Interviewer: Which residue stands out at this site?

Designer: A glutamate on a helix of the target, a branched-chain amino acid aminotransferase from Candidatus Marsarchaeota. The starting nanobody surrounds it with side chains from CDR2, CDR3 and the framework. Every structure and binding effect discussed here is computed, not measured.

Interviewer: The target sequence is: MQSNDTLRAQLDEMRSKLLVYVNGRFVKANEPAISAFDHGLLYGDGVYEAIRKYGDKIFMLEEHIERLYESAKTLRINIPYTKEELARIVKQTVEKNALKDAYIRIIITRGYGKMGVDPRGCVEPTVLVMAEPREPIFMISTFL

The starting nanobody, our first reference, is: EVQLVESGGGLVQAGGSLRLSCVASGITSLSNAMAWYRQPPGNERDWVATIRNEVTLDADSVKGRFTVSRDNAKNTLYLQMNSLEPEDTATYYCWDYKRKIWGQGTLVTVSS

Folding the sequences together gives this model.
């Protein structure tokens, strides 16, 4: 029987080597990064983007950041970063993890706050940037 | 009244170094997010570097040459500028993201 203990050990081994950006800190990916009272967790109140890195190139980084800000504007979440700062955080995240080919997520939540859906009870947005290794689909296709 | 005062600017030759300081007065601690901007002659202010909690960020135009840091005991933000180029000539300002206040600026002139 493959147990949840085996899966946990595999994930912890992978994730203990990765760093995640959280509101001005880099923390290990297998450690808690978000409050239980974050409205992103409680209510799904947030926006995100998924970005691929192929070799030295983060594919369409500027366009993904533009779309992230448009999504945040629609939810009336004020991202507390300039677009240039957020782009630099993405680059630092992949650099700190020494990633060549990667899958990147940017997540912005309404943030830590009072229970209840009223967003005015939140202190500040939570900004998360994470990345993990991901083989390019193109390499698989050339193999066949 | 909360005020930010920059110092350490001056005339320096290309390839040289300077360390700028931004002292905050009227507060007990710096905000967790502080930045340096610069305004070249005849241009708008451009982002240079930010410190947020433990993480520092720098603009591509200064990548690897400038380092932002702070000393919370002295309520002081620093910018270490190395390998200065004439294009770095500007008035440098500190910015407090929480309080939304600017300093008055310190002029850096880099001669060739």
């Amino acid at each position: 029987m493959q147990s949840n203990d085996t899966l946990r050990a595999q994930l912890d081994e992978m994730r203990s080597k990765l760093l995640v950006y959280v509101n001005g800190r880099f923390v290990k990916a297998n450690e808690p990064a978000i409050s239980a009272f974050d409205h992103g967790l409680l209510y799904g109140d947030g926006v995100y983007e998924a970005i691929r890195k192929y070799g030295d190139k983060i594919f369409m980084l500027e366009e993904h950041i533009e779309r992230l800000y448009e999504s945040a504007k629609t939810l009336r979440i004020n991202i507390p970063y300039t677009k240039e700062e957020l782009a630099r955080i993405v680059k630092q995240t992949v650099e700190k993890n020494a990633l060549k080919d990667a899958y990147i997520r940017i997540i912005i939540t309404r943030g830590y706050g009072k229970m209840g859906v009223d967003p005015r009870g939140c202190v500040e947005p939570t900004v998360l940037v994470m990345a993990e290794p991901r083989e390019p689909i193109f390499m698989i296709s050339t193999f066949l | 009244e909360v005020q930010l005062v920059e110092s350490g600017g001056g005339l320096v030759q290309a390839g040289g170094s300077l360390r700028l300081s931004c002292v905050a007065s009227g507060i007990t601690s710096l905000s967790n997010a502080m930045a340096w901007y610069r305004q070249p002659p005849g241009n708008e202010r451009d982002w240079v570097a930010t410190i947020r909690n433990e993480v520092t960020l720098d603009a591509d135009s200064v990548k690897g040459r400038f380092t932002v840091s702070r000393d919370n005991a002295k309520n002081t933000l620093y910018l270490q500028m190395n390998s200065l180029e004439p294009e770095d000539t500007a008035t440098y300002y500190c910015w407090d993201y929480k309080r939304k206040i600017w300093g008055q600026g310190t002029l850096v002139t880099v001669s060739s």

Numbering runs sequentially along each chain, without an antibody scheme. What does Asn53Thr + Glu54Val do in CDR2?

Designer: Asn53 hydrogen-bonds to the backbone of the target's Asn23 and touches Gly24. Glu54 pairs backbones with Gly24 and forms a salt bridge with the target's Arg25. Predicted affinity falls sharply. The backbone pairing survives and both new side chains touch Arg25, but the Asn23 bond and the salt bridge disappear. Either polar loss could be responsible.

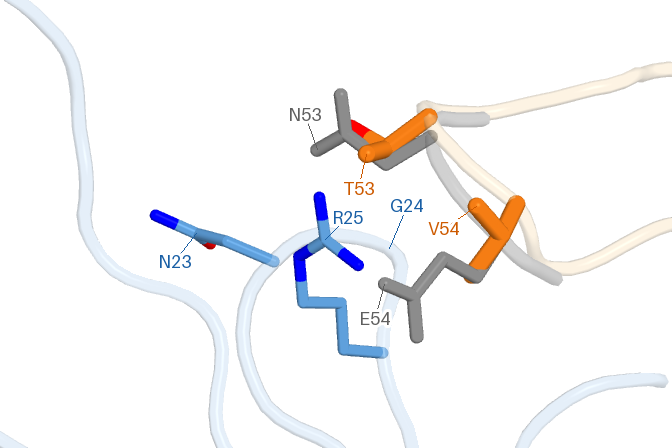
Asn53Thr + Glu54Val beside Asn23, Gly24 and Arg25, with old side chains gray, new ones orange and target residues blue. Each close-up shows one of several predicted models, with close polar atoms joined by dashes; the text counts only contacts that most of the models share.

Interviewer: What about Ala59Phe + Tyr97Glu?

Designer: Ala59 in CDR2 grazes the target's Glu84, while Tyr97 in CDR3 lies against that central glutamate, Glu85, and hydrogen-bonds to it. This mutant's predicted affinity falls. Phe59 adds bulk without adding contact, Glu97 leaves Glu85 and only brushes the target's Pro80, and the binder's Lys63 now meets Arg88. The two replacements' effects can't be separated here.

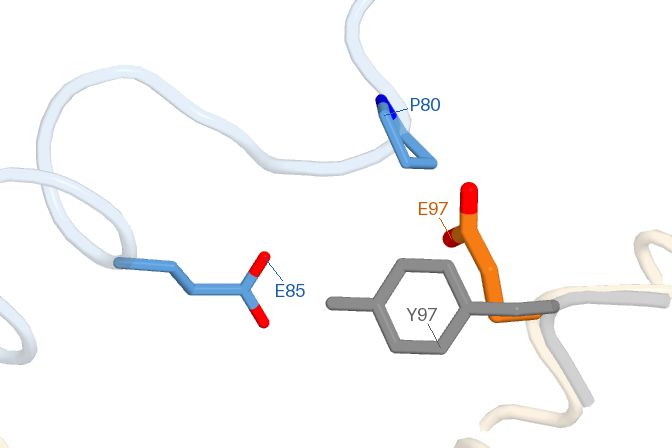
Tyr97Glu with the target's Pro80 and Glu85.

Interviewer: And Arg52Leu?

Designer: Arg52 in CDR2 forms a salt bridge with the target's Glu85, hydrogen-bonds to the Pro80 backbone and rests against Tyr81. With leucine, predicted affinity falls. Only the Tyr81 contact remains, suggesting that the charged tip matters. The binder's Asp58 also loses its salt bridge to the target's Arg88, while Asp60 switches from Lys91 to Arg88.

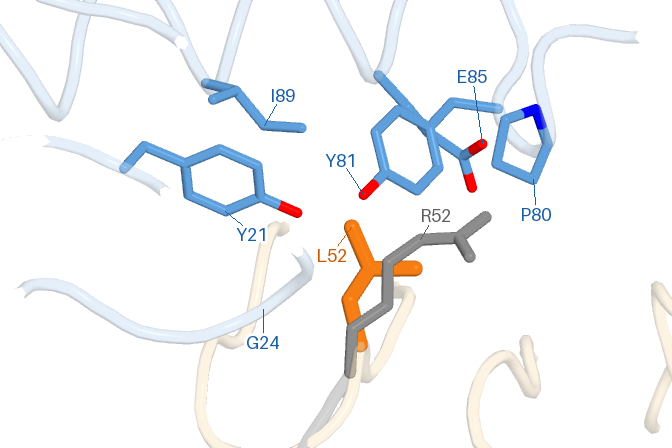
Arg52Leu among target residues including Pro80, Tyr81 and Glu85.

Interviewer: How does Glu54Gln + Tyr97Phe fare?

Designer: Glu54 offers its charge to the target's Arg25, and Tyr97 its hydroxyl to Glu85. The pair of replacements brings a fall in predicted affinity. Gln54 keeps the backbone pairing but leaves Arg25, Phe97 touches Glu85 without a hydrogen bond, and the binder's Asn53 loses its bond to Asn23. A looser hold on that target loop may contribute, though neither replacement is isolated.

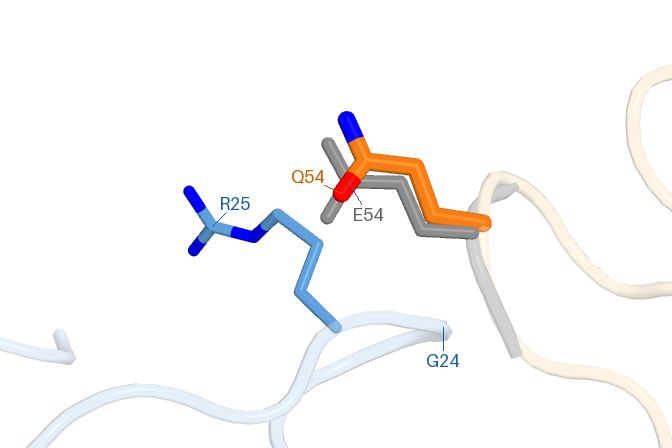
Glu54Gln next to the target's Gly24 and Arg25.

Interviewer: What happens with Thr50Tyr?

Designer: Thr50 in CDR2 sits against the target's Glu85 and hydrogen-bonds to it. Predicted affinity falls steeply, and the mutant has no reliably modelled binding position. Tyrosine also has a hydroxyl, but holds it beyond a large ring that probably doesn't fit here.

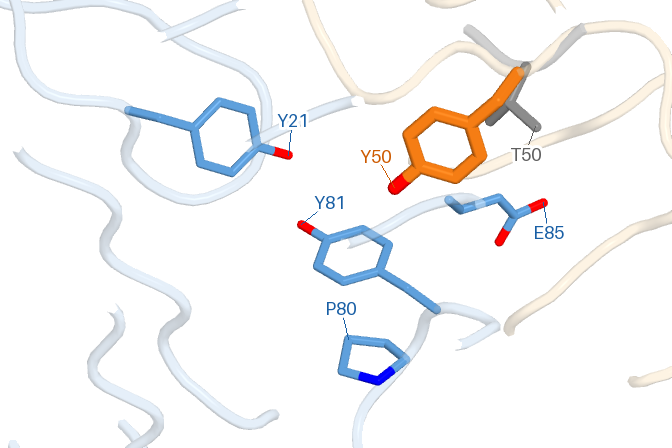
Thr50Tyr with the target's Tyr21, Pro80, Tyr81 and Glu85.

Interviewer: And Val55Ser?

Designer: Val55 in CDR2 nestles among the target's Tyr21, Gly24, Arg25 and Phe26, and pairs backbones with Gly24. Serine makes predicted affinity fall. It retains only the Gly24 interactions, so it is probably too small and polar to cover this partly aromatic patch.

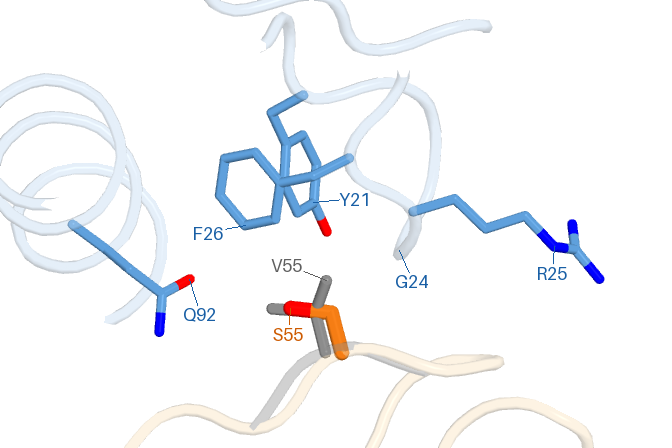
Val55Ser near target residues including Tyr21, Gly24, Arg25 and Phe26.

Interviewer: What about Thr50Tyr + Thr56Trp?

Designer: Thr50 bonds to the target's Glu85, and the backbone of Thr56, also in CDR2, bonds to Gln92. Predicted affinity falls far below the reference, with no dependable placement of the nanobody. Thr50Tyr does that alone, so this says little about tryptophan at 56.

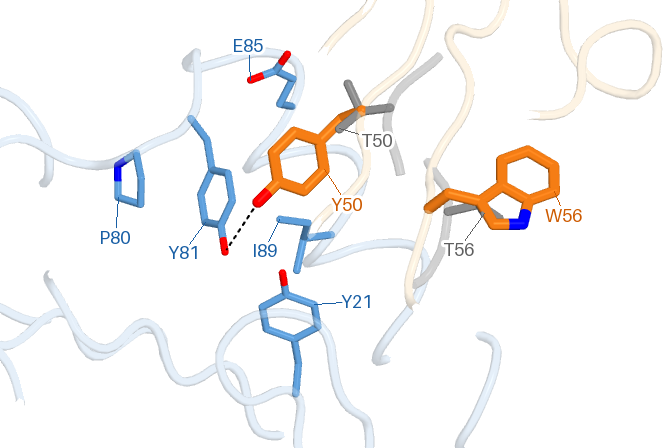
Thr50Tyr + Thr56Trp near target residues including Tyr81, Glu85 and Ile89.

Interviewer: How about Thr50Ser + Asp58Trp?

Designer: Thr50 supplies its hydroxyl to the target's Glu85, while Asp58 in CDR2 holds Arg88 through a backbone hydrogen bond and a salt bridge. Predicted affinity rises, and this mutant becomes the reference. Ser50 preserves the Glu85 bond. Trp58 keeps the backbone bond and lies against Arg88 and Gln92, while the binder's Asp60 picks up a salt bridge to Arg88. The broad ring plausibly adds surface while a neighbor supplies the charge, but either replacement could account for the gain.

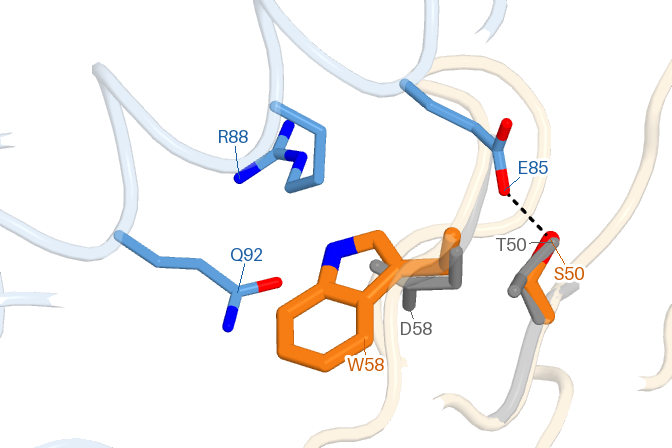
Thr50Ser + Asp58Trp with the target's Glu85, Arg88 and Gln92.

Interviewer: From that reference, what does Arg52Ser + Asn53Tyr do?

Designer: Arg52 engages the target's Pro80, Tyr81 and Glu85, and Asn53 its Asn23 and Gly24. There is a large fall in predicted affinity, and the binding arrangement becomes uncertain. Serine lacks arginine's reach and charge, which fits the leucine result, and tyrosine may also crowd the target loop.

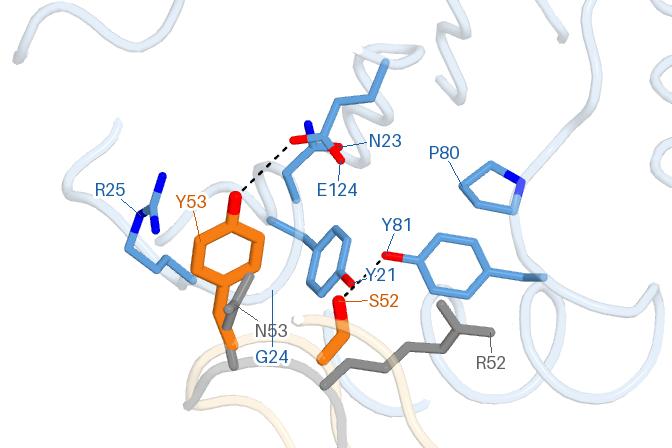
Arg52Ser + Asn53Tyr amid target residues including Asn23, Gly24, Pro80 and Tyr81.

Interviewer: And Leu57Phe?

Designer: Leu57 in CDR2 lies along the target helix, against Glu85, Arg88 and Ile89. Predicted affinity falls markedly. Phenylalanine keeps Ile89 but trades Glu85 and Arg88 for Tyr21 and Gln92. Both side chains are hydrophobic, so shape is the likely issue: the flat ring seems unable to sit where leucine does.

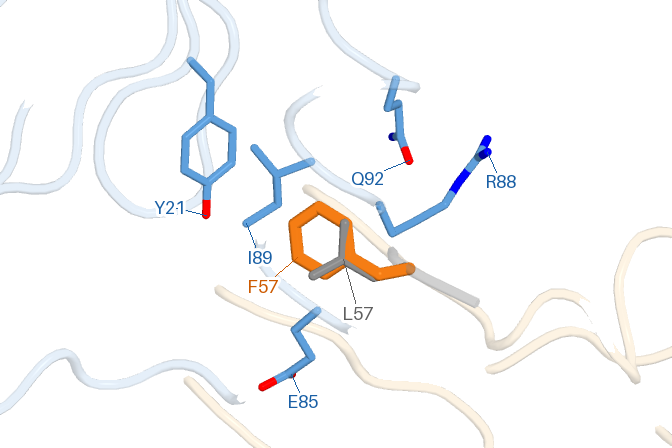
Leu57Phe with the target's Tyr21, Glu85, Arg88, Ile89 and Gln92.

Interviewer: What about Glu54Pro + Leu57Ile?

Designer: Glu54 pairs backbones with the target's Gly24, and Leu57 contacts the helix. For this mutant predicted affinity falls a long way, and no trustworthy complex emerges. Proline has no backbone NH and restricts the loop's shape, while isoleucine branches closer to the backbone than leucine. Either could upset the fit.

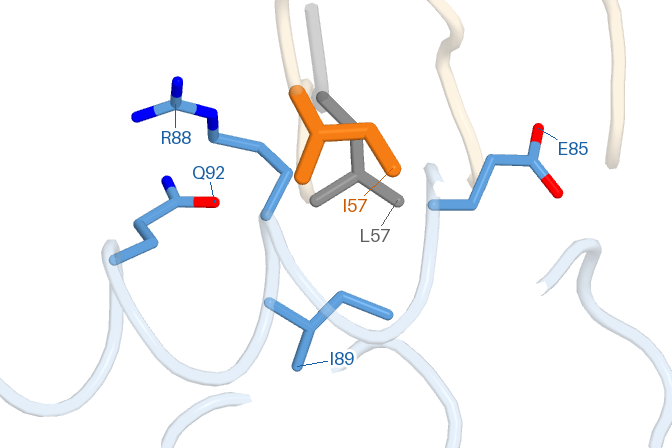
Leu57Ile facing the target's Glu85, Arg88, Ile89 and Gln92.

Interviewer: And Tyr97Glu by itself?

Designer: In this reference, Tyr97 still hydrogen-bonds to the target's Glu85. Predicted affinity rises, so the mutant is the new reference, carrying Ser50, Trp58 and Glu97. Glu97 merely skims the target's Pro80, and the contacts don't explain the gain. The tyrosine's bond is evidently dispensable here. The earlier fall with Ala59Phe could reflect that phenylalanine or the different background.

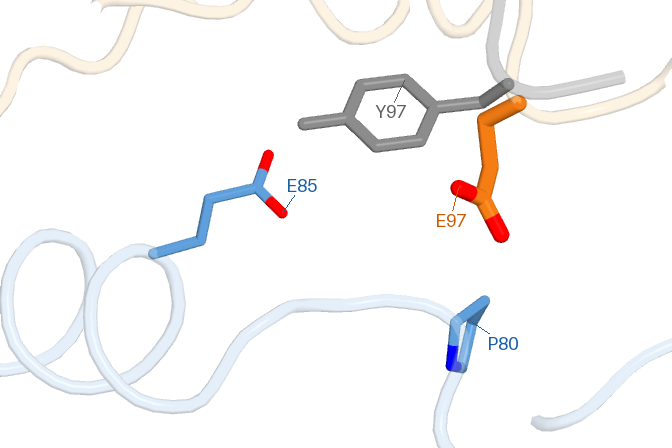
Tyr97Glu near the target's Pro80 and Glu85.

Interviewer: What does Val55Leu + Glu97Asp do?

Designer: Val55 fits the target's patch from Tyr21 to Phe26, while Glu97 has only its faint Pro80 contact. Predicted affinity falls. Leu55 touches just Tyr21, and Asp97 makes no lasting contact. The backbone pairings of binder residues 54 and 55 with Gly24 vanish, as does Asn53's hold on the target loop. The longer leucine may push the loops apart, though Asp97 could contribute.

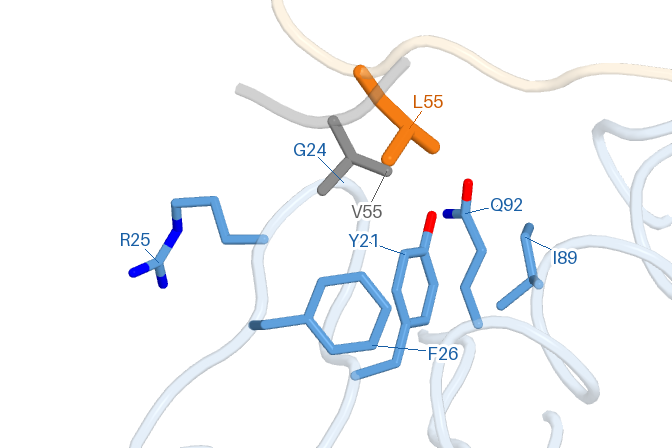
Val55Leu near target residues including Tyr21, Gly24, Arg25 and Phe26.

Interviewer: And Trp58Phe?

Designer: Trp58 covers the target's Arg88 and Gln92. With phenylalanine, predicted affinity falls heavily. Phe58 makes a backbone bond to Arg88 but loses the side-chain packing, and the binder's Asp60 loses its salt bridge with Lys91. Being aromatic apparently isn't enough, and tryptophan's larger ring system may be needed to span the target side chains.

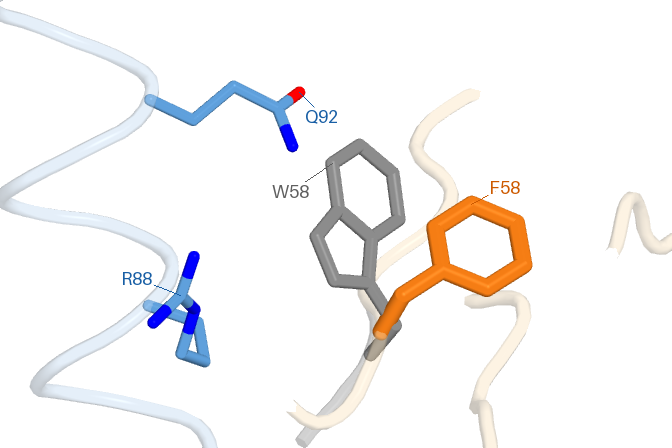
Trp58Phe beside the target's Arg88 and Gln92.

Interviewer: How does Glu54Asp + Trp58Asp compare?

Designer: In the reference, Glu54 pairs backbones with the target's Gly24 and touches Arg25, now without a salt bridge, while Trp58 lies over Arg88 and Gln92. Predicted affinity falls, though less than with Trp58Phe. Asp54 keeps the backbone pairing and forms a salt bridge with Arg25, and Asp58 forms one with Arg88. Both give up packing, which the charge pairs seem not to repay, perhaps because water competes for them. Their separate shares are unknown.

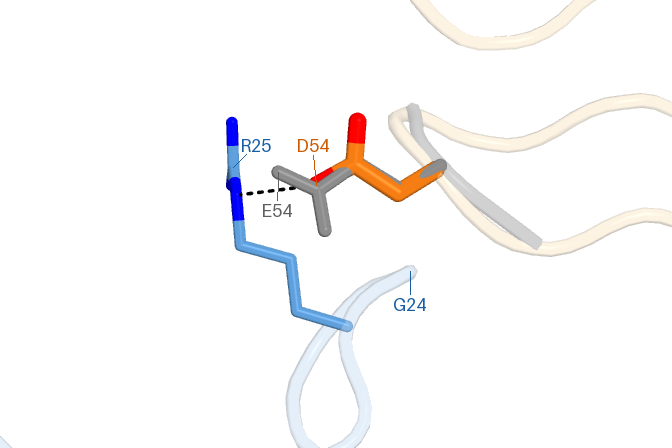
Glu54Asp with the target's Gly24 and Arg25.

Interviewer: Which design comes out best overall?

Designer: Thr50Ser + Asp58Trp + Tyr97Glu, with higher predicted affinity than the start and a confidently modelled interface. Its sequence is: EVQLVESGGGLVQAGGSLRLSCVASGITSLSNAMAWYRQPPGNERDWVASIRNEVTLWADSVKGRFTVSRDNAKNTLYLQMNSLEPEDTATYYCWDEKRKIWGQGTLVTVSS

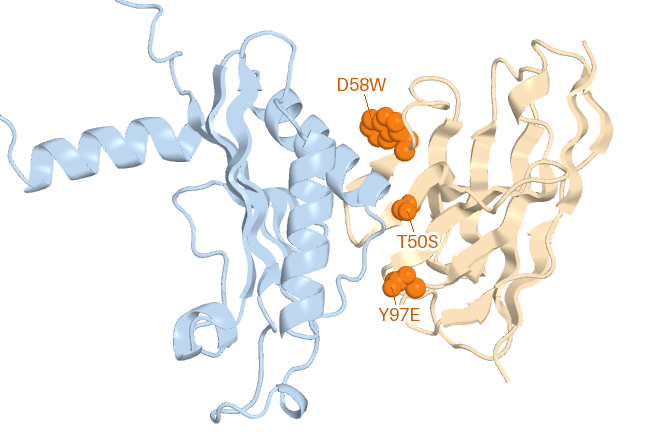
The final complex, with the target pale blue, the binder pale orange and side chains that differ from the start as orange spheres.

Interviewer: So what does this target want from a binder?

Designer: The predictions favor a CDR2 that fits both the helix around Glu85 and the loop around Gly24. At the helix, they favor a small hydroxyl side chain at binder position 50, arginine at 52 to reach Glu85 and the Pro80 backbone, leucine at 57, and tryptophan at 58 across Arg88 and Gln92. Framework Trp47 adds packing, and Asp60 pairs with the target's Arg88 and Lys91.

At the loop, they favor valine at 55 and intact backbone pairing with Gly24. Asn53 and Glu54 look worth keeping, although neither is replaced alone. In CDR3, glutamate at 97 is preferred to tyrosine in this background, for unclear reasons.

They disfavor a bulky ring at 50, loss of the arginine at 52, serine and possibly leucine at 55, and phenylalanine at 57 or 58. They also caution against trading close packing for extra salt bridges.